The binder covers a surface of an Aeromonas Fic family protein where a loop near the N-terminus lies beside a helical stretch from much later in the chain. The binder is a nanobody of 114 residues, and numbering runs sequentially along each chain, without an antibody scheme. All structures and binding effects described here are computed, and none has been measured.

Target sequence: MEPLWIWQQADWPHFRWRDSEILPRLRQVQRRLGILIGSHSRLGNSDQTLDTLMANIISSSAIEGERLNAQSVRSSLARRLGGSETPSYPVSDRSEGLAAMMLDAIDNHEQPLTIERLYQWHRWLFPANEWSVQRLNVGQLRGDEPMLVVSGRVDRPTVHFEAPPRATLDDQLAEFIPWFNQTRHDPTMDPLLRAAIIHFWFVTLHPVDDGNGRLTRALTDLALSQADSQSIRLYAMSVAILERRDHYYRALESAQRGPLDITSCVFR

Starting design: DVQLQESGGGLVQAGGSLRLSCAASGSILKYFSTGWWRQAPGKEREFVARITSTGIIKLADSVKGRFTISIDSAENTLALQMNRLKPEDTAVYYCFAYIVHYYWGQGTQVTVSS

Modelled complex:
Amino acid sequence: MEPLWIWQQADWPHFRWRDSEILPRLRQVQRRLGILIGSHSRLGNSDQTLDTLMANIISSSAIEGERLNAQSVRSSLARRLGGSETPSYPVSDRSEGLAAMMLDAIDNHEQPLTIERLYQWHRWLFPANEWSVQRLNVGQLRGDEPMLVVSGRVDRPTVHFEAPPRATLDDQLAEFIPWFNQTRHDPTMDPLLRAAIIHFWFVTLHPVDDGNGRLTRALTDLALSQADSQSIRLYAMSVAILERRDHYYRALESAQRGPLDITSCVFR
Amino acid sequence: DVQLQESGGGLVQAGGSLRLSCAASGSILKYFSTGWWRQAPGKEREFVARITSTGIIKLADSVKGRFTISIDSAENTLALQMNRLKPEDTAVYYCFAYIVHYYWGQGTQVTVSS
Repeated sequence: MEPLWIWQQADWPHFRWRDSEILPRLRQVQRRLGILIGSHSRLGNSDQTLDTLMANIISSSAIEGERLNAQSVRSSLARRLGGSETPSYPVSDRSEGLAAMMLDAIDNHEQPLTIERLYQWHRWLFPANEWSVQRLNVGQLRGDEPMLVVSGRVDRPTVHFEAPPRATLDDQLAEFIPWFNQTRHDPTMDPLLRAAIIHFWFVTLHPVDDGNGRLTRALTDLALSQADSQSIRLYAMSVAILERRDHYYRALESAQRGPLDITSCVFR
Repeated sequence: DVQLQESGGGLVQAGGSLRLSCAASGSILKYFSTGWWRQAPGKEREFVARITSTGIIKLADSVKGRFTISIDSAENTLALQMNRLKPEDTAVYYCFAYIVHYYWGQGTQVTVSS
């Protein structure tokens, strides 16, 4: 019987792609990034950086259906980017945690990825005050229950995706994290392709009870910052994803059911 | 450059054992995922086993319990111990290394007679 999910493939996670189809599109993206960087002043762009990071945080939460107070997010970011210790607008534990995670991904991009760094990001996503009545495993891997994405009737749901069993996650993350760190320096790996592979791989593992999408997007921002710290301050990936949210989810589902040749997934 | 050379193939009776070796150049075993694929006559290549640079092992279901993959750091070689061999294990066995792209050895023939 053929595997239902990509991670059940015998040679998971050894991704493949067709350079003849990928490279022209990567060159188009690289050209747009170069034009964007060249169009924005390398001087006096502090307000642009703040606006971009704020939009990215708000959009990343909106993808998951959460509406944030924009002024609180702005205040948390402004304080951390060298503003006053006294916020100009009331902040929440939520906005503080999201700002801390975003800025760790971007400002500490030179530091290696570790499982403890991922756990700290997860703790920032779910501050104890806002989640004290939740049954989430915060700052750790999900429990043993199957992780399913479903729709339809409660008694007869349609399964769109099932993540790998919890029993396999320690080994799978022990494979992902070194790959993340090692490929940063590989001259044969296009940095945008690397970020796309990181994104798809992590979101497919789905290793925590909640917040997998936001962690995935933060990891992608980390990978992009490792390639070019200036471009991440000018490009809000989560804004683009939110604008095409249905397309994004359909692409993920298609790739998660597909082969390890990820050429069509990377086009997204 | 990635250079991989297999050895240890040959003819063996069903139920017997063979040990394949793959000599790897430089620091390949330190950084790459390494392992084996095989190709029987008239069939597509089939995944057999791999071991990551940190020691995480995956075996194909068809060989679990019979095959063992390991790294010999002193010899800078990847090994595949094949026990309780069956005629359907007959194939050319290819050593590989992977981090971004697959790199392949030349292959070594394993023939299991009934």

At the start, binder residues S33, R50, F96, Y98 and Y102 gather around target H14 in the loop, while framework W37 and F47 rest against target D11. CDR2 meets the target helix from D171 to E175, and CDR3 reaches target W17, W179 and M189. Each variant is built on the working design, the best so far, and compared with it.

S33→R/I99→L/V100→M in the binder: likely a far poorer binder than the starting design, by prediction. Beforehand, S33 in CDR1 hydrogen-bonds to target H14, while in CDR3, I99 lies against target Q182 and T183, and V100 against target W17 and M189. The variant has no reliable placement on the target, so its contacts cannot be read. A long arginine may crowd the space around H14, but its effect cannot be separated from the other mutations.

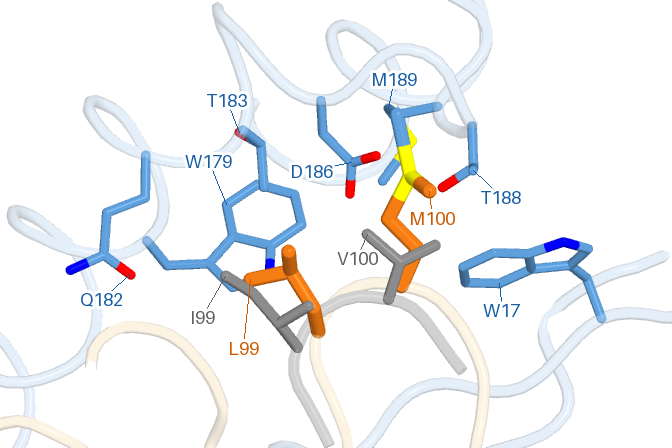
Binder mutations V100→M and I99→L near target W17, Q182, T183 and M189, with old side chains in gray, new ones in orange and target residues in blue. In every panel, a dashed line is a polar contact in that particular model; the discussion ignores those that don't recur across predictions.

Once Y31→F/Y98→V is introduced, the predicted interaction with the target weakens sharply. Y31 in CDR1 only grazes target Q182, whereas Y98 in CDR3 leans on target H14 and hydrogen-bonds to the backbone of target F15. No trustworthy complex emerges. Valine has neither the ring nor the hydroxyl of tyrosine, which makes position 98 the likelier cause. The starting design stays.

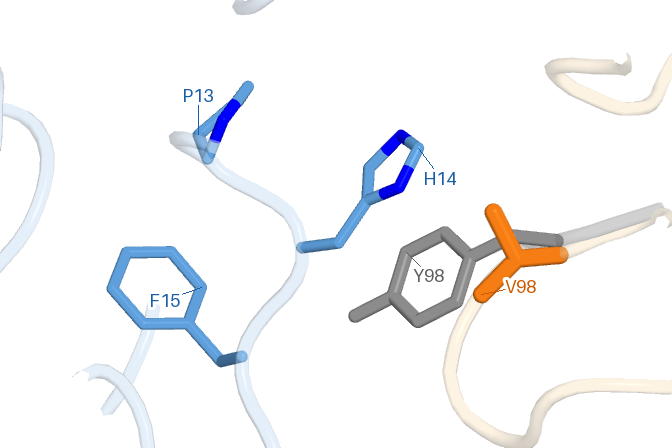
Binder mutation Y98→V beside target P13, H14 and F15, with the variant laid onto the earlier design's pose.

Incorporating Y31→F/T54→V/V100→T is expected to boost affinity. The mutated residues keep their contacts: F31 still grazes target Q182, V54 in CDR2 skims target A174 and P178, and T100, similar to valine in shape, sits against target W17 and M189. Elsewhere, binder K30 gains a backbone hydrogen bond to target Q182 and binder F32 settles against target P13 and H14, although I99 loses target T183. A better seating of CDR1 may explain the gain, with no single mutation clearly responsible. All three enter the working design.

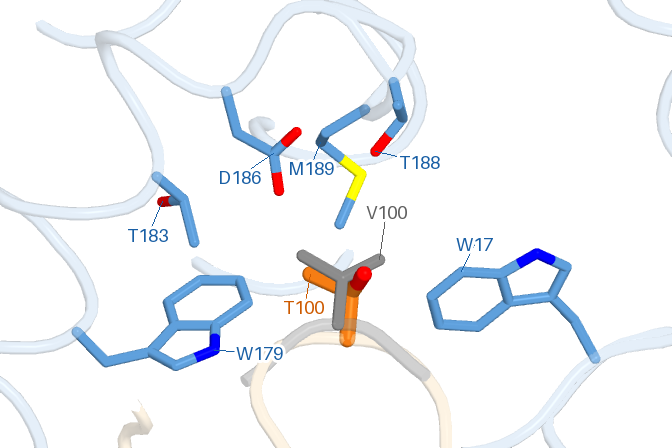
Binder mutation V100→T among target W17, W179, D186 and M189.

Carrying V54→D/I99→F, the binder is predicted to bind worse than the working design. F99 keeps the backbone hydrogen bond to target W179 and adds packing against W179, Q182 and T183, while D54 remains at the fringe. However, the contacts just gained by binder K30 and F32 disappear. The larger ring may displace CDR1, or aspartate may be poorly suited to the nonpolar target A174 and P178. Neither mutation is kept.

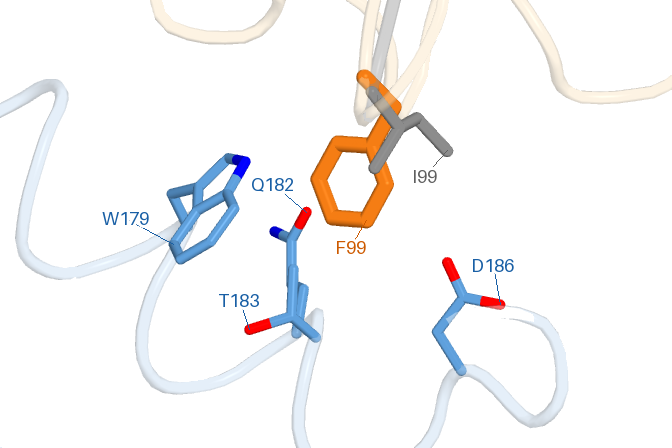
Binder mutation I99→F beside target W179, Q182, T183 and D186.

Per the model, F31→K/F32→Y/R50→W probably lowers affinity for the target by a large margin. In the working design, F31 is peripheral, F32 nestles among target P13, H14, E175, W179 and W201, and R50 in CDR2 forms a salt bridge with target E175. The variant's position is too uncertain to inspect. Tryptophan cannot replace that charge pair, and tyrosine would bring a hydroxyl into a largely nonpolar pocket, so either could be costly.

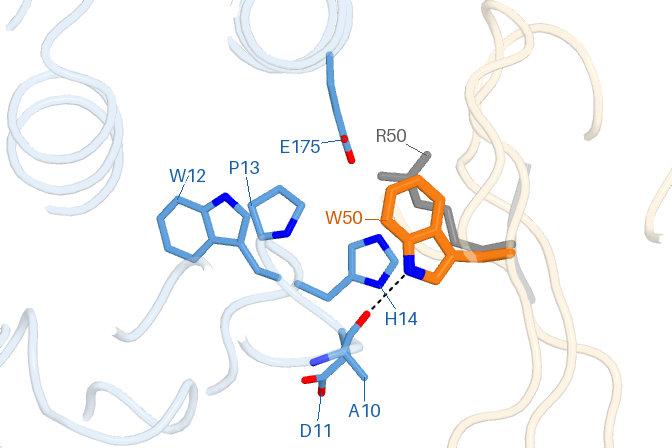
Binder mutation R50→W near target D11, P13, H14 and E175.

The I56→T/F96→Q variant receives a computed verdict of strongly detrimental. I56 in CDR2 normally lies along target D171, A174 and E175, and F96 in CDR3 presses against target H14. Both mutations trade hydrophobic surface for polar groups, plausibly weakening the hold on helix and loop together, though there is no dependable structure to confirm it.

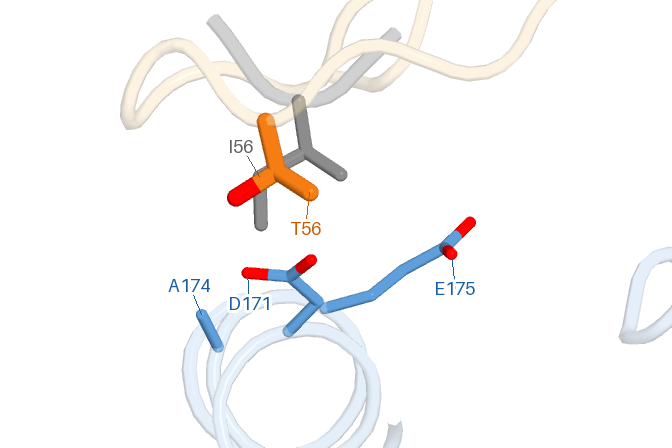
Binder mutation I56→T beside target D171, A174 and E175.

F31→Q/K58→R/T100→I in the binder: likely a poorer binder than the working design, as modelled. Q31 makes a backbone hydrogen bond to target Q182. R58 in CDR2 keeps lysine's bonds to the backbone of target Q9 and A10 and also bonds to that of W12, and I100 adds target T183 and D186. Against these local gains, binder K30 loses its bond to target Q182 and F32 leaves target P13 and H14. The same losses accompany V54→D/I99→F, suggesting that the seating of CDR1 outweighs added contacts nearby.

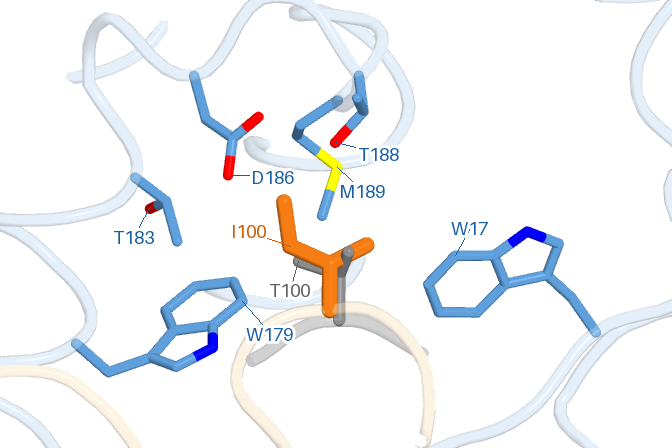
Binder mutation T100→I among target W17, T183, D186 and M189.

Once I56→N/I99→N is introduced, the modelled interaction becomes much weaker. Before the change, I56 covers the target helix at D171, A174 and E175, and I99 bonds through its backbone to target W179. Afterwards, no convincing binding arrangement appears. Asparagine could in principle keep a backbone bond, so lost hydrophobic surface is the more plausible cause. The working design is unchanged.

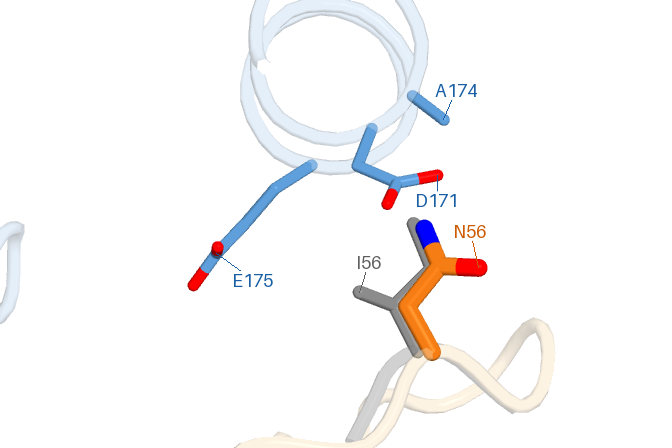
Binder mutation I56→N next to target D171, A174 and E175.

Incorporating K30→S/I99→L is predicted to raise affinity. S30 in CDR1 keeps the backbone hydrogen bond to target Q182, which needs no lysine side chain. L99 keeps its bond to target W179 and adds packing against Q182 and T183. Some packing lapses: binder S33 with target H14, I56 with target A174, and T100 with target W17. Leucine may fit the helix better, though serine could also contribute. Both are carried forward, and the result suggests that I99→L alone does not explain the drop with S33→R/I99→L/V100→M.

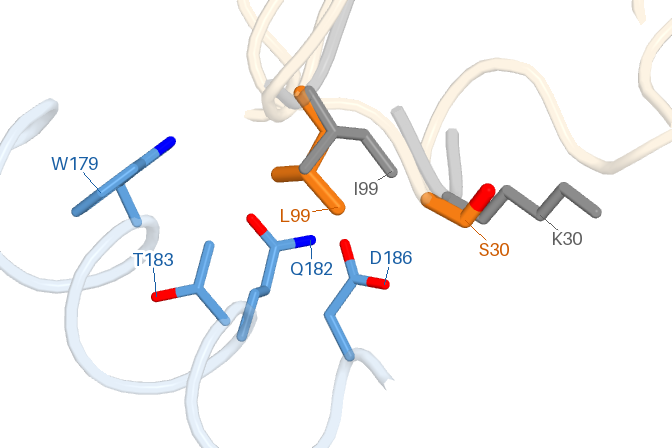
Binder mutations I99→L and K30→S near target W179, Q182, T183 and D186.

Carrying F32→W/T34→V, the binder is expected to bind better than the working design. W32 retains all of phenylalanine's partners, reaches target P178 and hydrogen-bonds to the backbone of target E175. Binder S33 and R50 also regain packing against target H14. The indole offers both a broader face and an NH donor, which seems to suit this pocket of prolines and tryptophans. V34 in CDR1, like the threonine before it, has no persistent target contact, though it may help indirectly. Both join the working design.

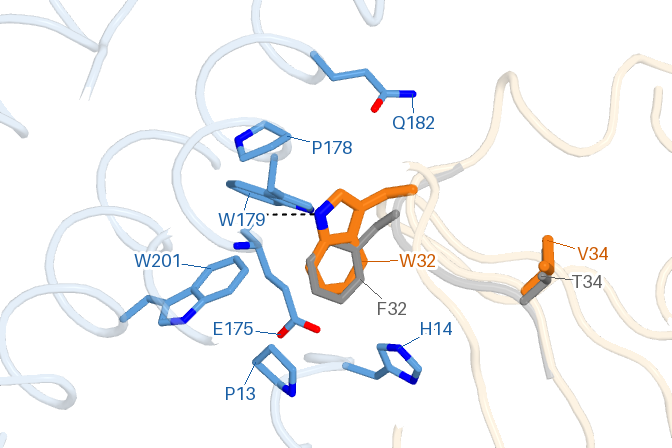
Binder mutations F32→W and T34→V with target P13, H14, E175, P178, W179 and W201.

Per the model, S30→N/Y98→P probably lowers affinity for the target steeply. In the working design, S30 bonds through its backbone to target Q182, and Y98 engages target H14 and the backbone of F15. The variant cannot be placed reliably. Proline removes the aromatic side chain and constrains the CDR3 backbone, either of which may be to blame, and the earlier drop involving Y98→V also points toward position 98.

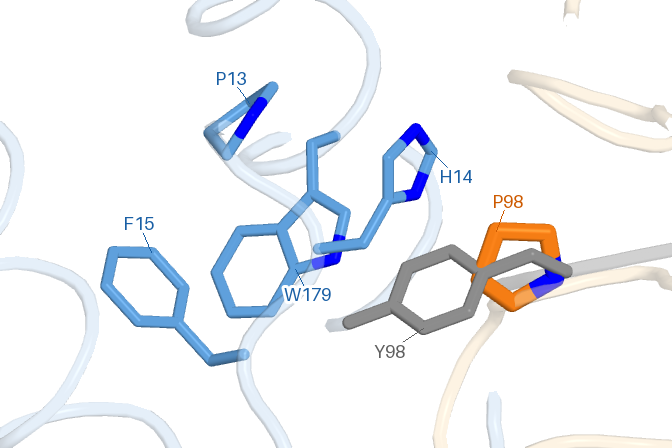
Binder mutation Y98→P beside target P13, H14, F15 and W179.

The W32→M/V54→F/H101→Y variant receives a computed verdict of detrimental. M32 still touches target P13, W179 and W201 but gives up H14, E175 and P178. Binder S33 and R50 lose packing with target H14, as does I56 with target E175. In return, F54 rests on target P178, Y101 in CDR3 adds hydrogen bonds to target W17 and D19, and T100 meets target W179. These gains apparently cannot offset a less completely filled pocket, and the variant is set aside.

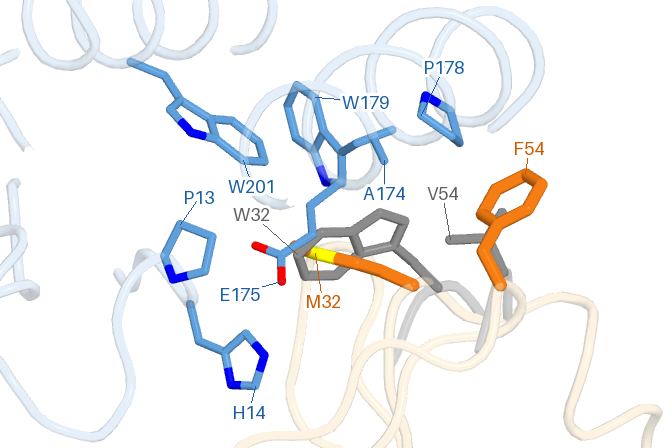
Binder mutations W32→M and V54→F near target P13, H14, P178, W179 and W201.

W32→V/I56→R in the binder: likely a far poorer binder than the working design, by prediction. V32 reaches only target W179. R56 stays against target D171 and A174 and forms a salt bridge with D171, but binder S30 loses its bond to target Q182, F47 leaves target D11, and R50 leaves target H14. The new charge pair seems a poor exchange for a mostly vacated pocket.

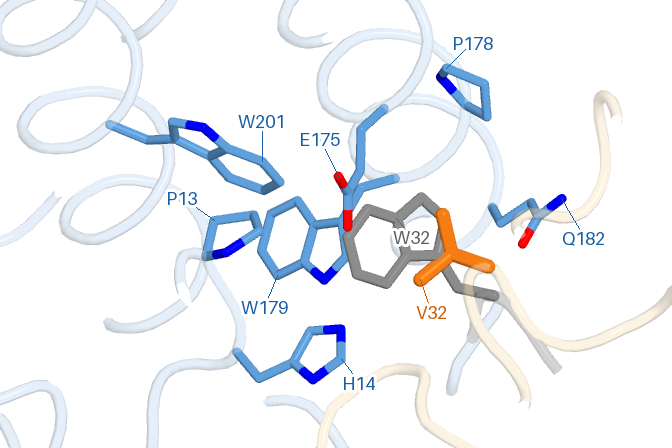
Binder mutation W32→V among target P13, H14, E175, W179 and W201.

Once L99→I/T100→V is introduced, the predicted interaction stays about the same. These reversions keep the backbone bond to target W179 and the contact with target M189, but shed packing against target Q182, T183, D186 and W17. The contacts do not explain the tie, and the working design keeps L99 and T100.

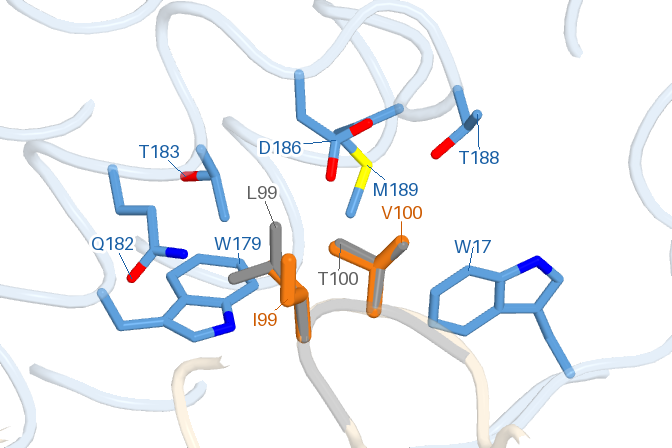
Binder mutations T100→V and L99→I near target W17, W179, Q182, T183 and M189.

Incorporating T52→R/F96→Y is expected to reduce affinity greatly. T52 in CDR2 sits against target E175 and F96 against target H14, and the variant yields no credible complex. Arginine might have paired with the glutamate, but its bulk, or the added hydroxyl at position 96, may not fit. Neither is kept.

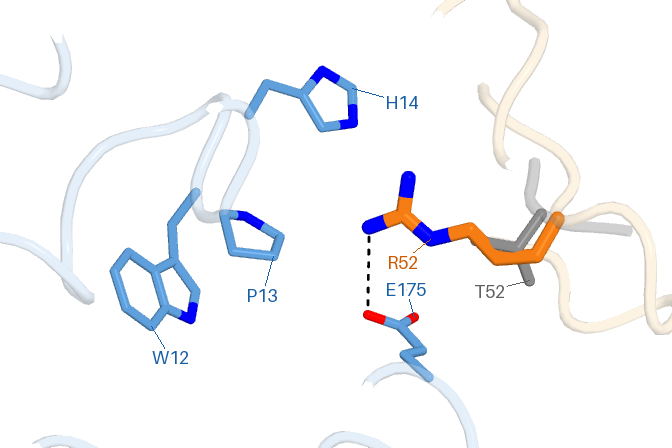
Binder mutation T52→R near target W12, P13, H14 and E175.

The best design overall carries K30→S/Y31→F/F32→W/T34→V/T54→V/I99→L/V100→T. It is predicted to bind far better than the starting design, with a confidently modelled interface.

Final design: DVQLQESGGGLVQAGGSLRLSCAASGSILSFWSVGWWRQAPGKEREFVARITSVGIIKLADSVKGRFTISIDSAENTLALQMNRLKPEDTAVYYCFAYLTHYYWGQGTQVTVSS

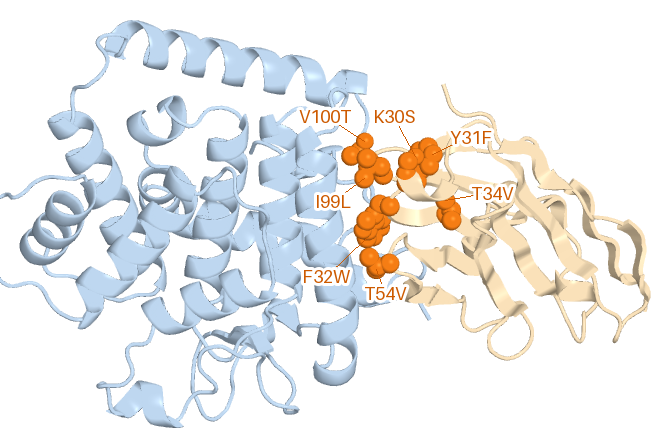
The whole final complex, with the target in pale blue, the binder in pale orange and side chains that differ from the start as orange spheres.

The predictions favor a large aromatic at binder position 32, with tryptophan the best of those tried, bridging target P13 and H14 to E175, P178, W179 and W201. They favor keeping the binder's small S33 and aromatic F96, Y98 and Y102 around target H14, R50 and compact T52 at target E175, and hydrophobic I56 along the helix. Binder positions 99 and 100 accept leucine with threonine or isoleucine with valine. Because mutations come in groups, these preferences are inferences. The predictions argue against shrinking binder residue 32, replacing Y98, making residue 56 polar, crowding target H14, or gaining peripheral contacts at the expense of CDR1's fit.